A binder for this site on a bacterial flavodoxin-like domain-containing protein has to meet two kinds of chemistry at once: exposed nonpolar side chains, and neighbouring loops that present charges and backbone polar groups. The binder here is a 63-residue minibinder with two helices and a short C-terminal tail. Structures and outcomes alike are computed, so every statement about binding is a prediction rather than a measurement.

Target sequence: MSILIVYDSIFGNTGQIARAMAEALAQTGPVKLASVQEARDLDPSRYNLLIIGSPTRGFRPTPEIQEFACRSDLPKTAAVFDTRINLDTINPAPLRWVVQAGGYAAERLHRELADQGCTVIGPPGEFVVEGQEGPLREGELERAADWARGIAAQAKTAD

Starting binder sequence: SAYEEYLKRAKEIAKMNIKRFRRELRKEMKKEGLPGDEELFERRVRKFIKKLIKFILWYFYVV

Backbone model:
């Protein structure tokens, strides 16, 4: 099982999540961790599983991750994740509805990969950032490691 | 473009959020014993709209 983890990160939070996933999976097989910029030079078709993630801003993933998800040479199996603001940090409370109504990056990535013909396994990874720019909510790195192990196990049985 | 469609959606969501806020504010002011204080009502609505605009500009990376 060879795994490619691709992420974009604006404030570092999504990068921390992706790194925790790569570290958790390193003992189960070959893992490549790449930012979306580094992934430009990779051949994604050489991997069995793509794990792809982005922060959610403006109801969407970053443009760079969205562009990567549109590539025609992706692995046939994928899983998606995002980082998202803790709603409790949005005040006053009525503003929280704006985020909830607009949707999250992982949902958009799932749709794009499914449209490309990928089998998207799940559930999506949903990791919480405190406040507007961080830090990650306590425990999110451990949750990311656990989620990644579950995804890798699913991908192995889907073979 | 996808960006333009997301902005259009954000504007619609903002309009609905303001309508919702006005309804809830009427309820809150009644509980406070201030029903009918239209000057305070509109002042509180303006404060909320300023916060809403600031949040949306940040959420869409508009600086």

Each round edits the working design, the best variant so far, and is judged against it. Round 1 combines F21V and W58T. Binder Phe21, on the first helix, rests on target Pro94, and binder Trp58, on the second, lies against target Arg57 and Gln132. By the model, the variant is far less likely to bind. It cannot be placed reliably on the target, so its contacts are unknown. Lost aromatic surface is a plausible cause, though either edit could be responsible.

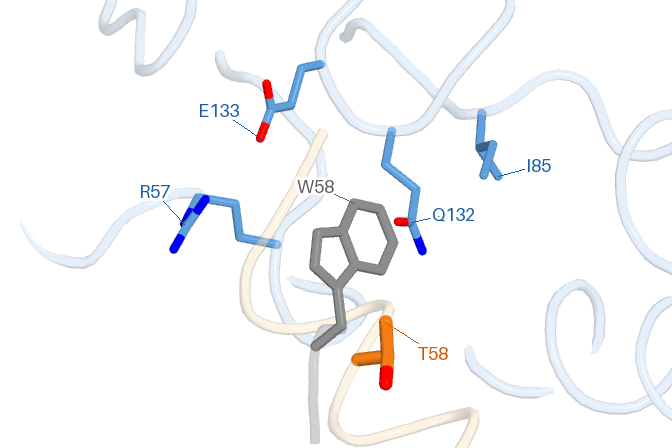
W58T beside target Arg57, Ile85, Gln132 and Glu133, with the old side chain in gray, the new one in orange and target residues in blue. Here and below, any dashes link polar atoms that lie close in one sampled model; the text follows the consensus of the predictions, so the two can differ.

Round 2 pairs R9Y with Y59E. Binder Arg9 touches target Gly102 and sits near the like charge of Arg108. Binder Tyr59 covers target Arg57, Gly58 and Phe59, with a backbone hydrogen bond to Gly58. Predicted binding becomes far less likely, and no dependable arrangement of the complex emerges. Exchanging a packed ring for a carboxylate at position 59 may be costly, but that edit is not isolated.

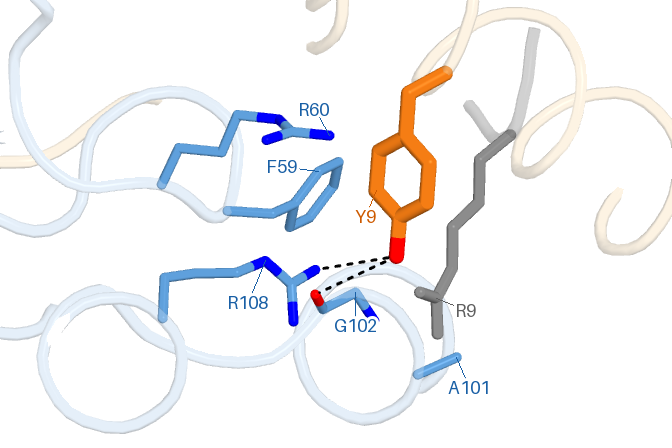
R9Y beside target Phe59, Arg60, Gly102 and Arg108.

In round 3, K51V and F55I alter the second helix, where Lys51 meets target Pro92 and Phe55 lies among target Ile90, Val98 and Val99. The model rates this variant much less likely to bind and leaves its position uncertain. Both replacements are β-branched, which may weaken the helix, and isoleucine may not fill the space left by the ring.

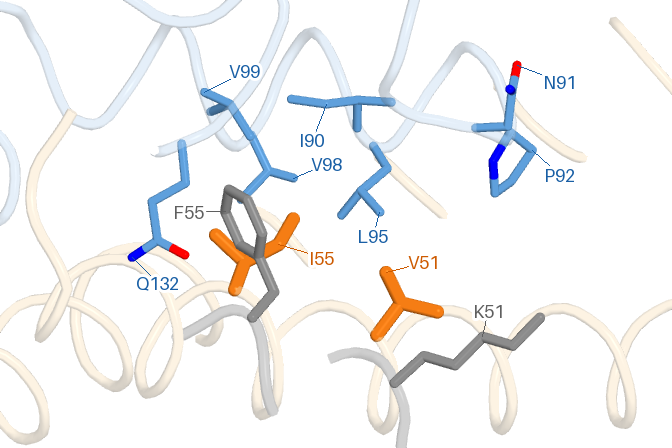
F55I and K51V near target Ile90, Pro92, Leu95, Val98 and Val99.

Round 4 applies R9E alone to the starting design, reversing the charge of the binder residue beside target Gly102 and Arg108. The result is far more likely to bind, by the model, and becomes the working design. Glu9 forms salt bridges with target Arg60 and Arg108 and leans on Phe59. Other packing shifts too: binder Phe55 gains target Leu95, for example, while binder Tyr6 trades target Arg60 for Gly58. The likely explanation is that electrostatic repulsion has become attraction.

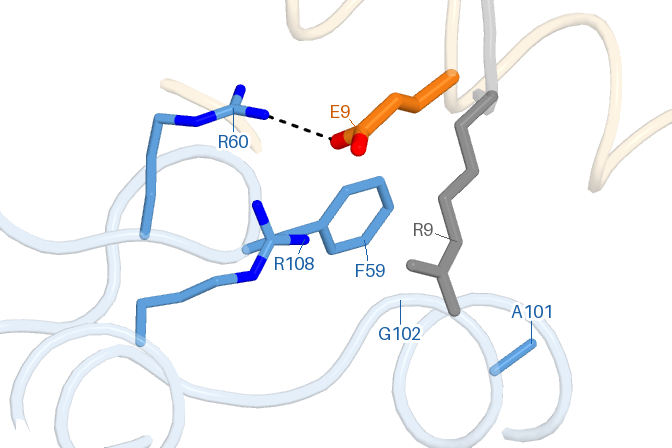
R9E beside target Phe59, Arg60, Gly102 and Arg108.

Round 5 introduces A2Q and Y59V. Binder Ala2 only grazes target Arg60 and Pro63, while binder Tyr59 now sits against target Phe59 and Val99. The pair lowers the modelled likelihood of binding and is dropped. Gln2 packs against Arg60 and Pro63 and hydrogen bonds to the backbone of target Pro61, but Val59 scarcely reaches target Gly58 and Val99. The lost ring probably outweighs the added contacts at the N-terminus.

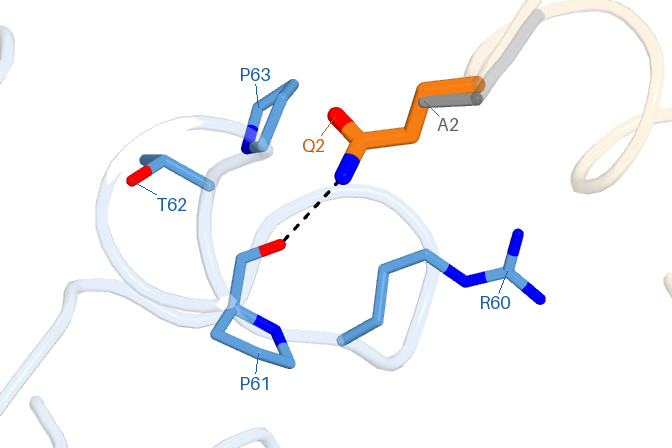
A2Q beside target Arg60, Pro61, Thr62 and Pro63.

Round 6 changes the tail with F60P and V63N. Binder Phe60 lies on target Arg57 and Gly58. Binder Val63 contacts target Pro55, Thr83, Arg84, Ile85 and Val129, and shares a backbone hydrogen bond with Gln132. The model finds binding more likely, and both edits are carried forward. Pro60 makes little contact, whereas Asn63 keeps the Gln132 bond and adds hydrogen bonds to the target's Thr56 backbone and to the backbone and side chain of Thr83. Binder Tyr61 also gains a backbone hydrogen bond to target Arg57. A small amide appears to suit these polar groups, and proline may steady the tail, but their contributions cannot be separated.

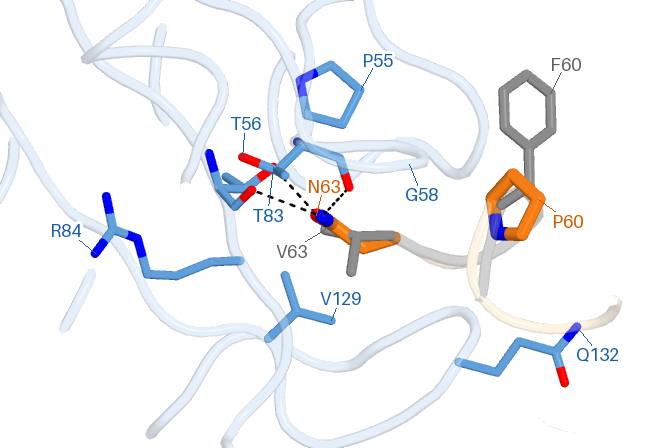
V63N and F60P among target Pro55, Thr56, Gly58, Thr83, Arg84 and Gln132.

Y59H and V62I make up round 7. Binder Tyr59 contacts target Gly58, Phe59 and Val99, and binder Val62 touches target Gln132 while its backbone bonds to Arg57. The computed likelihood of binding falls sharply. His59 only brushes the tyrosine's partners, and Ile62 rests on target Ile85 without the Arg57 bond. Binder Trp58 loses its Ile85 contact and its hydrogen bond to Gln132. The smaller ring may underfill its site, and the larger Ile62 may displace Trp58.

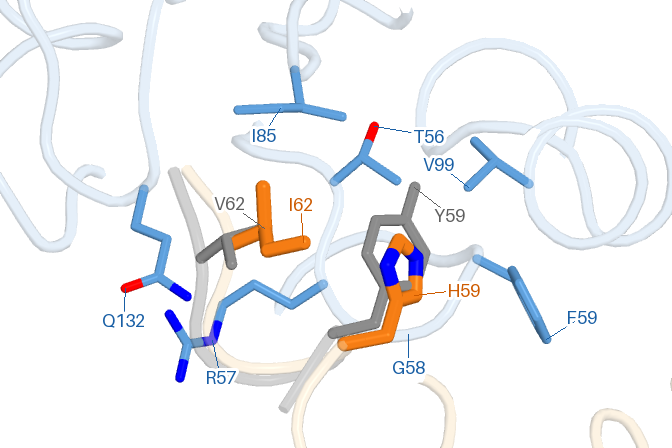
V62I and Y59H near target Arg57, Gly58, Phe59, Ile85, Val99 and Gln132.

Round 8 tests P60Y and N63T, replacing the binder proline that skims target Arg57 and Gly58 and the asparagine bonded to target Thr56, Thr83 and Gln132. This variant is less likely to bind, according to the model. Tyr60 packs against Arg57 and Gly58, and Thr63 retains the Thr56 and Gln132 bonds but loses those to Thr83. The backbone bond from binder Val62 to Arg57 also disappears. Threonine may be too short to reproduce the amide's hydrogen bonding.

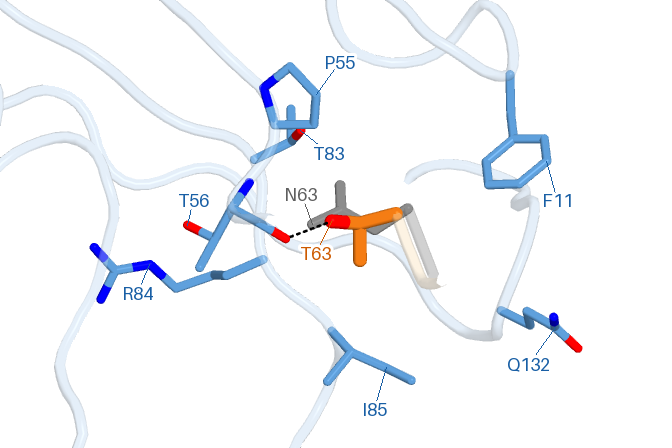
N63T among target Thr56, Thr83, Arg84, Ile85 and Gln132.

In round 9 the edits are E9Y and R20T. Binder Glu9 pairs with target Arg60 and Arg108, and binder Arg20 lies along target Trp97. Binding is predicted to be far less likely. Tyr9 touches target Phe59 and Gly102 and hydrogen bonds to the Gly102 backbone, but the salt bridges are gone. Since Thr20 still contacts Trp97, the missing negative charge is the likelier cause, consistent with round 4.

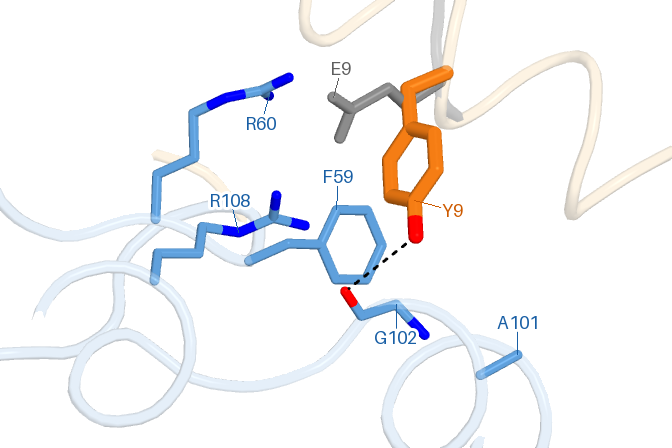
E9Y beside target Phe59, Arg60, Gly102 and Arg108.

Round 10 brings I13E and N63E. Binder Ile13 sits among target Phe59, Val98 and Ala101, while binder Asn63 holds its bonds to target Thr56, Thr83 and Gln132. The model judges the variant much less likely to bind. Glu13 keeps only the Ala101 contact. Glu63 leaves Thr56 and Thr83 and hydrogen bonds along the target segment from Ser9 to Thr14. Placing a charge on the nonpolar patch at position 13 is probably unfavorable, and the redirected tail residue may add to the cost.

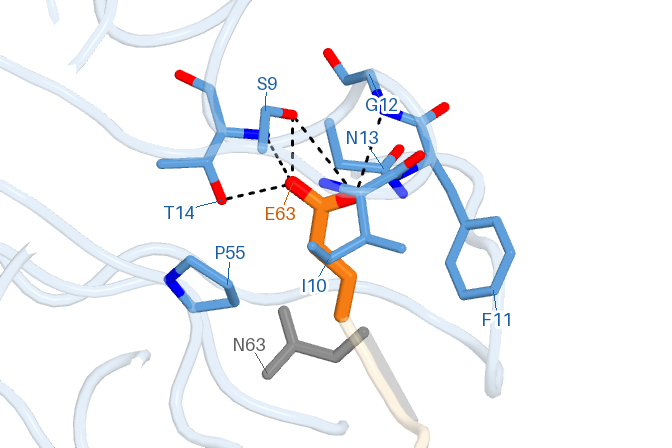
N63E beside target Ser9 through Thr14 and Pro55.

Round 11 combines N63E with P60D, again replacing the hydrogen-bonded asparagine, along with the proline at the edge of target Arg57 and Gly58. Here too, modelled binding is far less likely. Glu63 again engages target Ser9 through Thr14, and the Asp60 backbone bonds to Arg57. Binder Trp58 loses its hydrogen bond to target Gln132, and binder Tyr61 trades its Arg57 bond for one to Gln132. The many new contacts do not explain the drop. Stripping water from Glu63 may cost more than its bonds return, although this edit never appears alone.

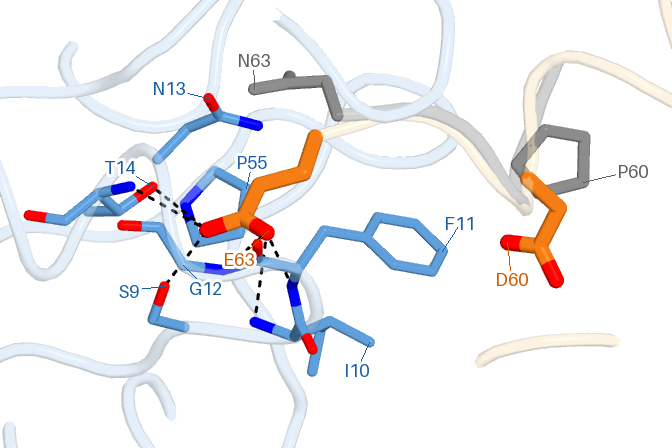
N63E and P60D, shown with target Ser9 through Thr14 and Pro55.

Round 12 makes N17V and E24M on the first helix. Binder Asn17 contacts target Trp97 and Val98 and bonds to the Pro94 backbone, while binder Glu24 hardly reaches Trp97. By the model, the pair makes binding more likely, and both edits join the working design. Val17 gives up the hydrogen bond but keeps the packing, and Met24 lies across Pro94 and Trp97. Nonpolar side chains seem a better match for this hydrophobic surface, though neither edit can be credited alone.

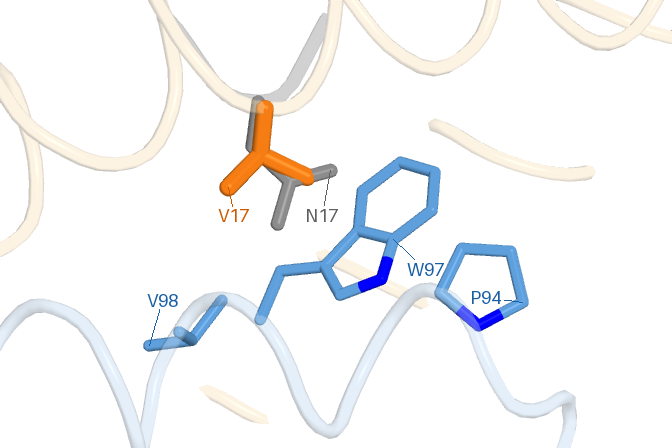
N17V beside target Pro94, Trp97 and Val98.

Round 13 exchanges aromatic residues through F21Y and Y61F. Binder Phe21 touches target Pro94, and binder Tyr61 bonds through its backbone to target Arg57. The predicted likelihood of binding is essentially unchanged, and neither edit is kept. Both contacts persist, suggesting that a hydroxyl matters little at either position.

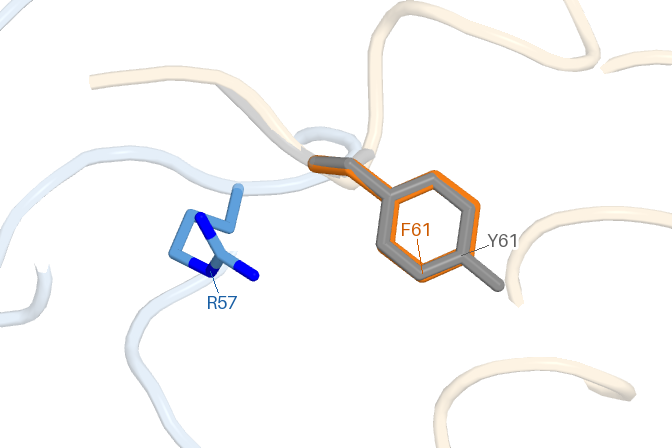
Y61F beside target Arg57.

Round 14 tests P60R alone, at the binder proline that lightly touches target Arg57 and Gly58. The variant is about as likely to bind in the model, so proline stays. The new arginine's backbone bonds to target Arg57, binder Tyr61 switches its bond from Arg57 to Gln132, and other small gains and losses appear to balance. Proline therefore seems not to be essential here.

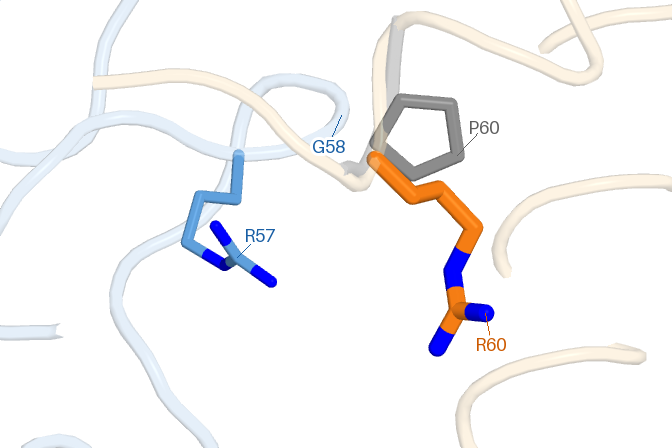
P60R beside target Arg57 and Gly58.

Round 15 isolates Y61F, at the binder residue whose backbone bonds to target Arg57. The model sees no appreciable change in the likelihood of binding, and tyrosine is retained. Phe61 keeps the bond, as expected for a main-chain interaction, while binder Asn63 loses contact with target Val129 at no evident cost.

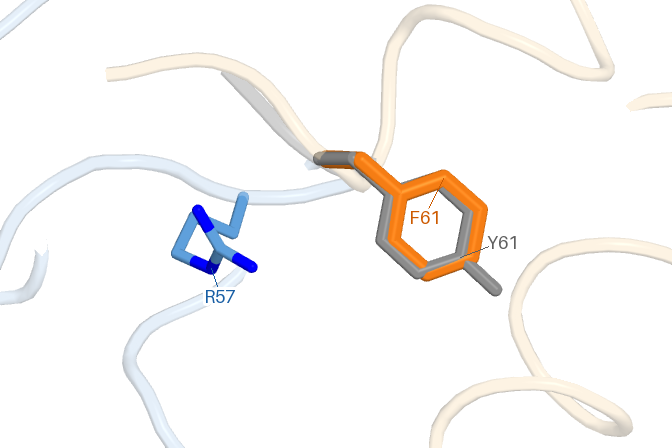
Y61F shown with target Arg57.

Round 16 pairs E5D with K51I. Binder Glu5 has only marginal contact with target Arg60, and binder Lys51 rests on target Pro92. Computed binding is about as likely as before, and the working design stands. Asp5 remains marginal, and Ile51 contacts target Leu95 instead of Pro92, apparently an even exchange. This tolerance of β-branching at position 51 hints that F55I was the more damaging edit in round 3.

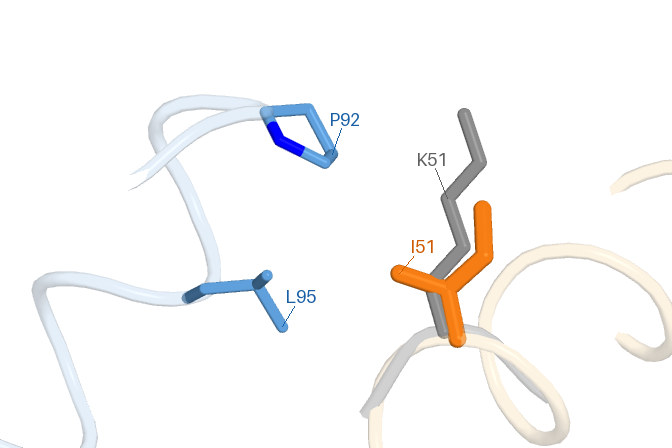
K51I beside target Pro92 and Leu95.

The best design overall is that of round 12, which carries R9E, N17V, E24M, F60P and V63N. By the model it is far more likely to bind than the starting design, and its interface is predicted with confidence.

Final binder sequence: SAYEEYLKEAKEIAKMVIKRFRRMLRKEMKKEGLPGDEELFERRVRKFIKKLIKFILWYPYVN

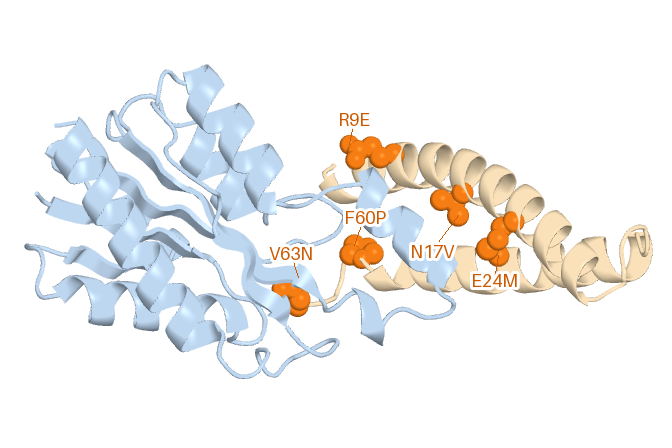
The whole final complex, with the target in pale blue, the binder in pale orange and side chains that differ from the start as orange spheres.

The predictions favor, most clearly, glutamate at binder position 9, facing target Arg60 and Arg108. They also favor nonpolar side chains at binder positions 13, 17 and 24, covering target Phe59, Pro94, Trp97 and Val98. Large aromatic residues at binder positions 21, 55, 58 and 59 carry much of the remaining packing, joined by the untested Phe48 and Leu52 on target Leu95. At position 63, the preferred residue is a neutral asparagine that hydrogen bonds to target Thr56 and Thr83. Apart from the charge at position 9, these preferences rest on paired edits. Binder positions 5, 51, 60 and 61 allow some variation. The predictions argue against arginine or tyrosine at position 9, glutamate at 13 or 63, and smaller replacements for the packed aromatic rings, even when the variant gains hydrogen bonds.